# Mutating a helical minibinder against a Gillisia DUF4168 protein

An exposed phenylalanine, flanked by aliphatic side chains and ringed by glutamines and charged residues, marks the binding site on this DUF4168 domain-containing protein from an unclassified Gillisia. A 64-residue minibinder was modelled with two helices against it. All structures and binding outcomes described here came from computation, and none from experiment.

Target sequence: MLNLIKSKISYIALTFGLFTGATGFAQDVTPKVEQQSAINVDDAELAKFAATFNDMQQESQKMQSKVIEKLSEREMDVNTFNAIHQAKMTNTEPTASKEDIKKYEDAVEDLEDAQKDFQDEMENLVKDAGFTIERYKEIGIALQSDTDLQNRLQKILTSE

Starting binder: NDDEEDEEKIKKKKKQIKFLKKILSLISYFNDEDSDVVVLMKIFIKIQIILLKRLIKKIKKKLN

Here is the predicted structure of the unmutated complex.
Amino acid sequence: MLNLIKSKISYIALTFGLFTGATGFAQDVTPKVEQQSAINVDDAELAKFAATFNDMQQESQKMQSKVIEKLSEREMDVNTFNAIHQAKMTNTEPTASKEDIKKYEDAVEDLEDAQKDFQDEMENLVKDAGFTIERYKEIGIALQSDTDLQNRLQKILTSE
Amino acid sequence: NDDEEDEEKIKKKKKQIKFLKKILSLISYFNDEDSDVVVLMKIFIKIQIILLKRLIKKIKKKLN
Repeated sequence: MLNLIKSKISYIALTFGLFTGATGFAQDVTPKVEQQSAINVDDAELAKFAATFNDMQQESQKMQSKVIEKLSEREMDVNTFNAIHQAKMTNTEPTASKEDIKKYEDAVEDLEDAQKDFQDEMENLVKDAGFTIERYKEIGIALQSDTDLQNRLQKILTSE
Repeated sequence: NDDEEDEEKIKKKKKQIKFLKKILSLISYFNDEDSDVVVLMKIFIKIQIILLKRLIKKIKKKLN
């Protein structure tokens, strides 16, 4: 059970139990006048970043749909799958039957190629939007502490 | 009622944040952060956490 991080299991967690909260913040667009910060991200670049993030969420929803499809093929309950997956991600012992653990493991194997495709598409979305990985990373790091940049991003995402 | 629904939304988002933080910790622990995809996944997770925290604050202001 305990070698989750070097396996494709650790990346699947991005697509399952986490999606339902993220889909609710795309709304109308209301651009703000640019404010200067420690890094300079103008409104056009931030809008591009927001669009890339939205595309990543759409790809994550597609991956979630693929997971649901594979679980249905294996007659595995989604809630049971999520419970086992969360236990493995938090390094705790799942409270599921041996049969359900087997179904979980088989479903994860079925999803290996889809997980790789998801990861490849995340990288493609950044590059296709015109970001270098370094510039995208720089903006992502700034967002961790720059509350004005966070506010500007949230308004774009909730205003679309 | 609306207040009870909003409290449930807050609880769900808090659970999502805890889960995202655990996954971020696991990704960071077992990866040297050398690959582009690892960097992008970490950023995607971190931004989701930020937005969830801000949504929780908005809902809490509504309840007060």

The binder's second helix initially laid Phe44, Ile47, Gln48 and Leu51 against that phenylalanine, target Phe53. Its first helix reached the target's N-terminal region and the area around Met89. Each step mutated the best design so far, called the parent.

## Step 1: L26E

L26E gave a predicted gain and was carried forward. In the first helix, Leu26 had packed against target Met89. Glutamate kept that contact and added target Ile12, while binder Lys22 gained a hydrogen bond to target Gln86. Glutamate may suit this partly polar edge because its methylenes can pack while its carboxylate stays hydrated.

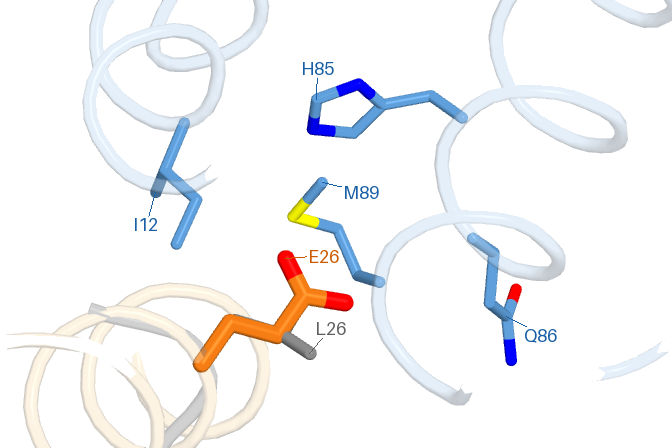
L26E near target Ile12, His85, Gln86 and Met89, with the old binder superposed on the new pose, the old side chain gray, the new orange and target residues blue. Only one of the repeated predictions is pictured each time, with dashes for its possible hydrogen bonds; the discussion ignores those that don't recur across predictions.

## Step 2: K58H

K58H made no predicted difference and was not kept. Near the end of the second helix, Lys58 had only grazed target Gln154. Histidine packed against target Asp28 and hydrogen-bonded to its backbone, but such a peripheral bond may barely repay the water it displaces.

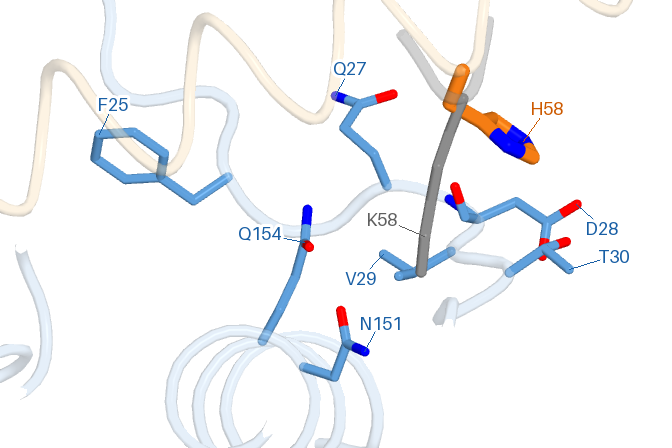
K58H among target Phe25, Asp28, Gln154 and neighbours.

## Step 3: V37K and I47T

With V37K and I47T, the binder was more likely to bind, by the model, and became the parent. Both lie in the second helix. Val37 had touched target Gln119; lysine also reached Asp120 and Glu123, forming a salt bridge with Asp120. Ile47 had contacted target Phe49, Phe53 and Leu143, whereas the smaller threonine kept only Phe53. A positive charge beside two acids is a plausible source of the gain, although neither mutation was tested alone.

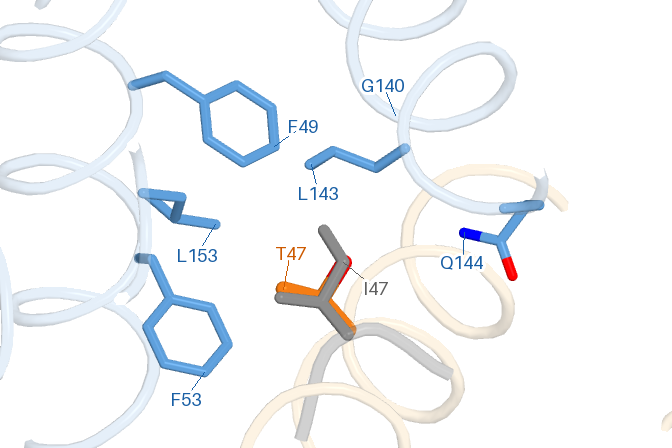
I47T near target Phe49, Phe53 and Leu143.

## Step 4: I45T

I45T was predicted to be harmless but brought no gain, so the parent stood. Neither side chain at this second-helix position held a steady target contact, which may explain the tolerance despite a shifted pose.

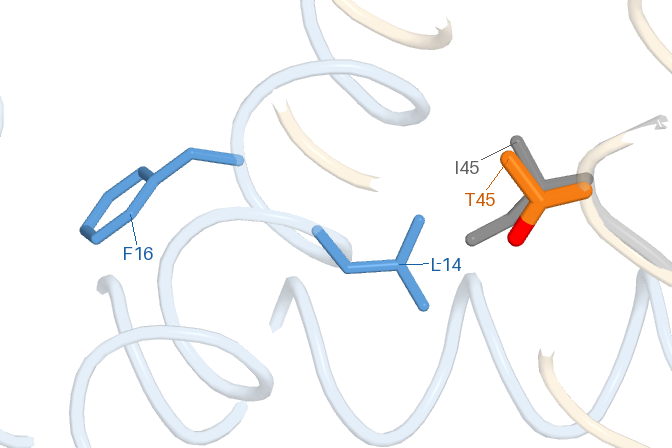
I45T near target Leu14 and Phe16.

## Step 5: N31Y

N31Y left predicted binding essentially unchanged and was dropped. Asn31, in the loop between the binder's helices, had no stable partner. Tyrosine packed against target Tyr11 and hydrogen-bonded to the Ser7 backbone, but losses elsewhere, including binder Phe30 against target Ile5, may have offset this.

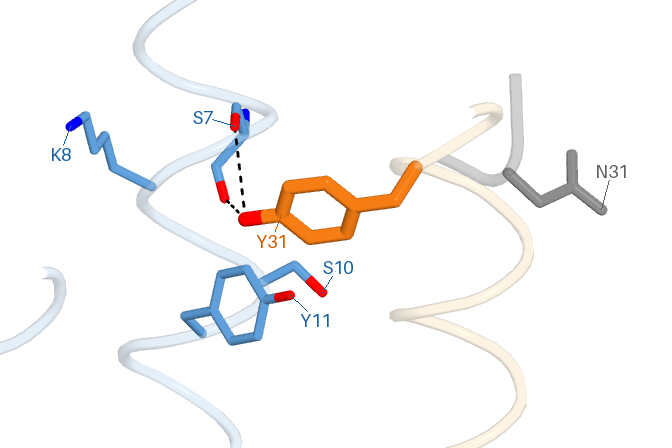
N31Y beside target Ser7, Lys8, Ser10 and Tyr11.

## Step 6: D6Y and N31Y

D6Y with N31Y performed like the parent in silico and was set aside. Position 6, early in the first helix, stayed off the interface. Tyr31 now met target Ile9, a change of partner suggesting that it had no well-defined pocket.

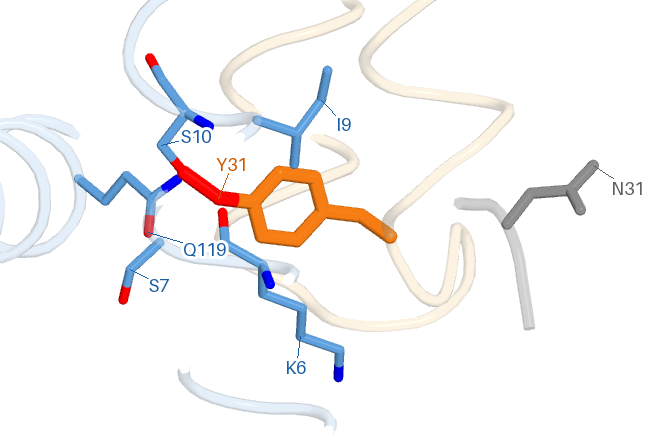
N31Y near target Lys6, Ser7 and Ile9, with the old binder superposed on the new pose.

## Step 7: I23L and V39D

I23L and V39D were together predicted to be neutral, and neither was retained. In the first helix, Ile23 had packed against target Ile12 and Phe16, while leucine merely brushed Thr15. In the second, aspartate kept Val39's contact with target Lys137 and added a salt bridge. Exposed ion pairs often contribute little, which could apply here.

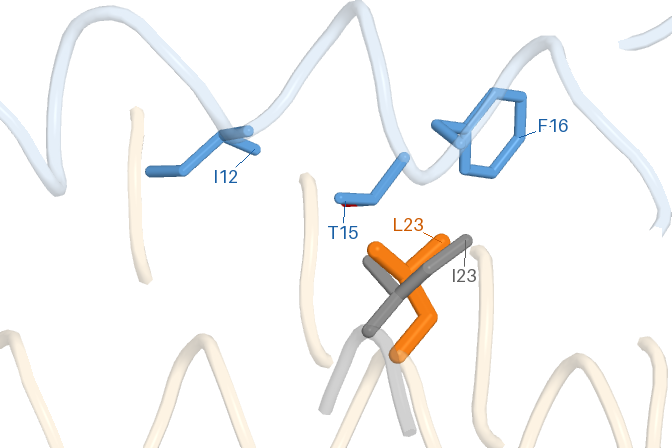
I23L near target Ile12, Thr15 and Phe16.

## Step 8: K21N and F30L

K21N with F30L produced no predicted change, leaving the parent in place. Position 21 in the first helix lacked steady contacts before and after. At that helix's end, leucine exchanged Phe30's partners, target Ile5 and Ile9, for Lys6 and Met89. An aromatic ring therefore seemed dispensable there.

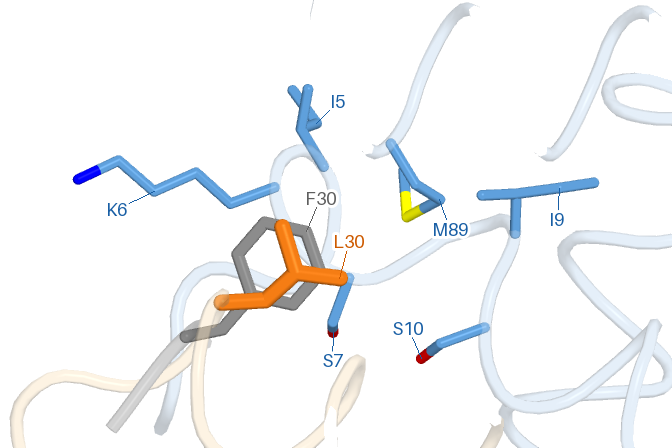
F30L among target Ile5, Lys6, Ile9 and Met89.

## Step 9: K21N and N31Y

Combining K21N and N31Y neither helped nor harmed in the model, and the pair was discarded. Asn21 remained without a partner, and Tyr31 packed against target Tyr11. Extra aromatic contact from the loop again brought no evident benefit.

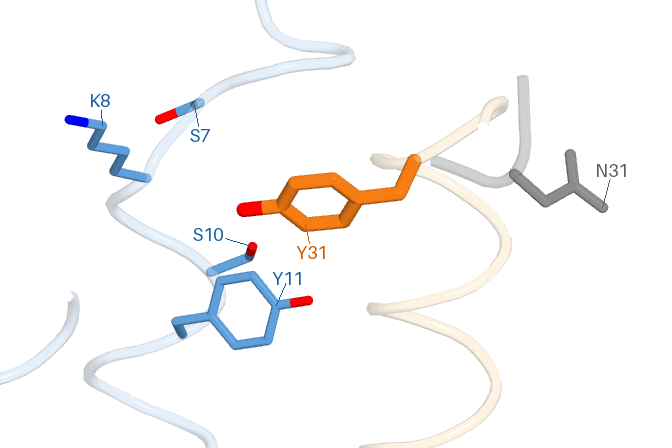
N31Y near target Ser7 and Tyr11.

## Step 10: K58Q

K58Q matched the parent in silico and was not adopted. In this parent, Lys58 formed a salt bridge with target Glu160. Glutamine instead packed against target Phe25 and hydrogen-bonded to Gln154, apparently an even exchange.

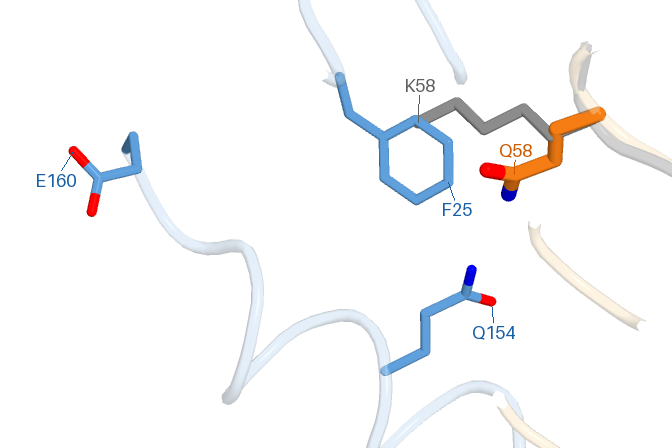
K58Q near target Phe25, Gln154 and Glu160.

## Step 11: F19W and L51S

F19W and L51S together were predicted to destabilize the complex and were rejected. Binder Phe19, in the first helix, had contacted target Thr15, Phe16 and Phe19; the bulkier tryptophan met only Gly17. Leu51 had packed against target Phe25, Phe53, Gln154 and Leu157, none of which serine held. The pose shifted. Stripping a largely hydrophobic patch of its partner probably cost binding, but either mutation could have been responsible.

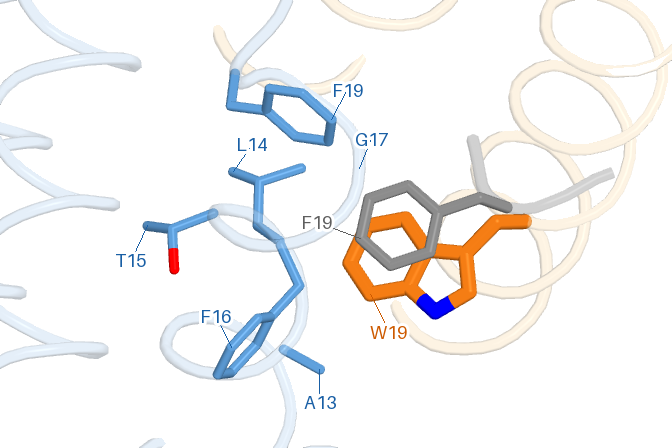
F19W near target Thr15, Phe16, Gly17 and Phe19.

## Step 12: I23L

I23L alone was predicted to be harmless, though no improvement, and was left behind. Leucine lost the packing against target Ile12 and Phe16, and the pose moved. Those contacts apparently contributed little.

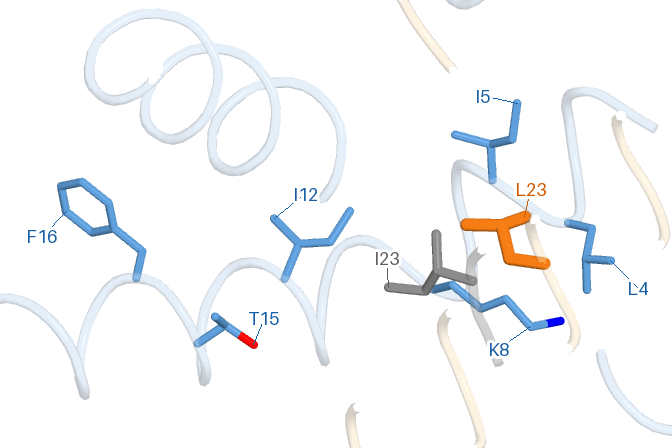
I23L near target Ile12, Thr15 and Phe16.

## Step 13: F30L and M41I

F30L with M41I yielded neither a predicted gain nor a loss, so the parent remained. Leu30 contacted target Lys6, Ser10 and Met89. In the second helix, isoleucine replaced Met41's contact with target Phe118 by one with Gln119. In the shifted pose, binder Ile23 and Ile45 reached target Leu14, perhaps compensating.

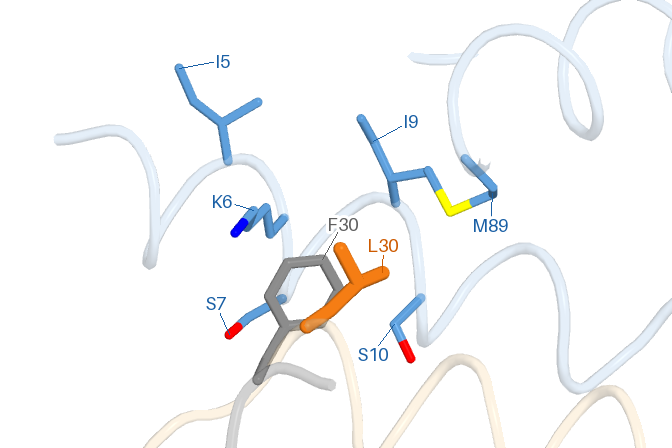
F30L near target Lys6, Ser10 and Met89.

## Step 14: F44I and R54S

The F44I and R54S variant underperformed in silico and was abandoned. Phe44 had spanned target Phe53, Met56, Gln57, Ser60 and Met122; isoleucine kept the methionines and added Tyr136. Further along the second helix, Arg54 had packed against target Gln150, Asn151 and Gln154, hydrogen-bonding to the last two. Serine bonded only to Gln154. The pose shifted, and binder Glu26 lost target Met89. Shortening two well-connected side chains plausibly explained the loss, though their shares could not be separated.

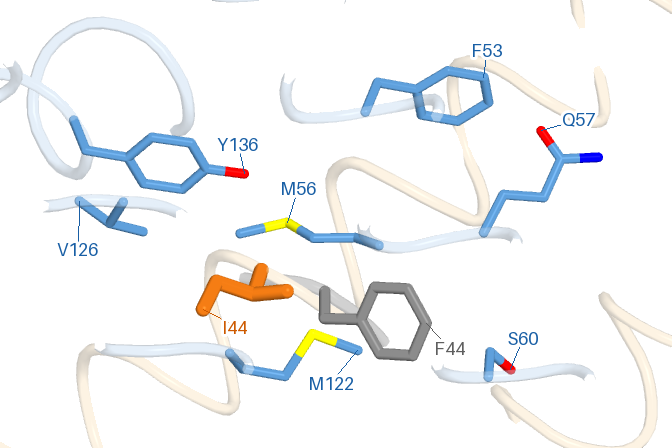
F44I among target Phe53, Met56, Met122, Tyr136 and neighbours.

## Step 15: Q16Y and K58E

Q16Y with K58E was about as likely to bind as the parent, by the model, and was not taken further. In the first helix, Gln16 had hydrogen-bonded to the backbone of target Phe19, and tyrosine packed against that residue instead. Glu58 gave up the salt bridge to target Glu160 but hydrogen-bonded to Gln154 and the Thr30 backbone. Alternative polar partners may explain why even charge reversal was tolerated.

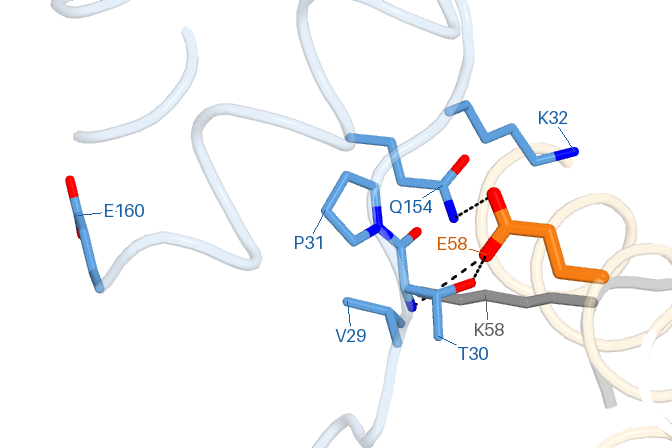
K58E near target Thr30, Gln154 and Glu160.

## Step 16: Y29F and F44L

Y29F and F44L left predicted binding much as it was and were not kept. Tyr29, late in the first helix, had scarcely touched target Asn91, and phenylalanine made no steady contact. Leu44 retained target Phe53 and Met56, while binder Leu40 picked up Met122. Unlike Ile44, leucine preserved the Phe53 contact, although the accompanying mutations also differed.

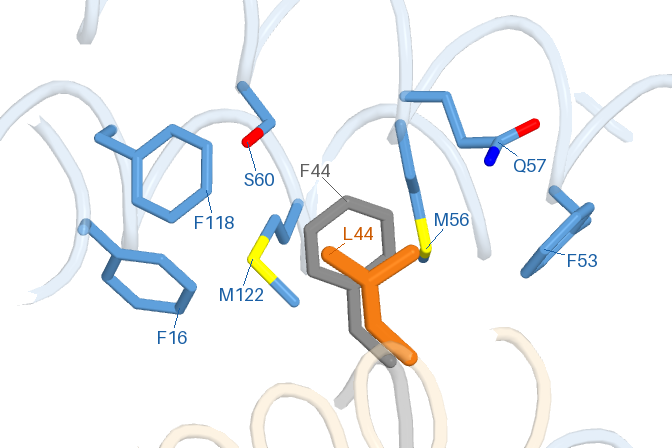
F44L among target Phe53, Met56, Met122 and neighbours.

## The resulting design

The best design was that of step 3, carrying L26E, V37K and I47T. It outperformed the starting binder in silico, with a confidently predicted interface.

Final binder: NDDEEDEEKIKKKKKQIKFLKKILSEISYFNDEDSDKVVLMKIFIKTQIILLKRLIKKIKKKLN

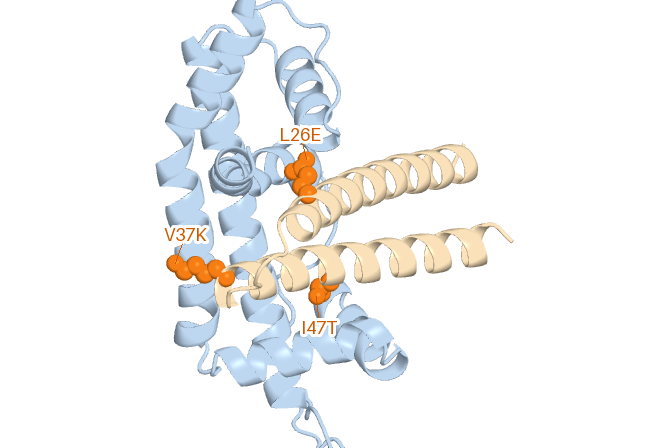
The final complex, with the target pale blue, the binder pale orange and side chains that differ from the start as orange spheres.

## What the target asks of a binder

The predictions favored a hydrophobic centre on the binder's second helix: Leu40 against target Val126 and Tyr136, phenylalanine or leucine at 44 against Phe53 and Met56, and Leu51 against Phe25, Phe53 and Leu157. Threonine sufficed at 47. Around this centre they favored long polar side chains: Glu26 packing on target Met89 and hydrogen-bonding to His85, Lys37 pairing with Asp120, and Arg54 bonding to Asn151 and Gln154. Only Glu26 had its benefit isolated.

Binder positions 23, 30, 31, 45 and 58 accepted the substitutions tried without predicted gain, even when new contacts formed. The combinations to avoid were F19W with L51S and F44I with R54S. Both put serine in place of a side chain with several partners, suggesting that positions 51 and 54 should keep their hydrophobic bulk and polar reach, respectively.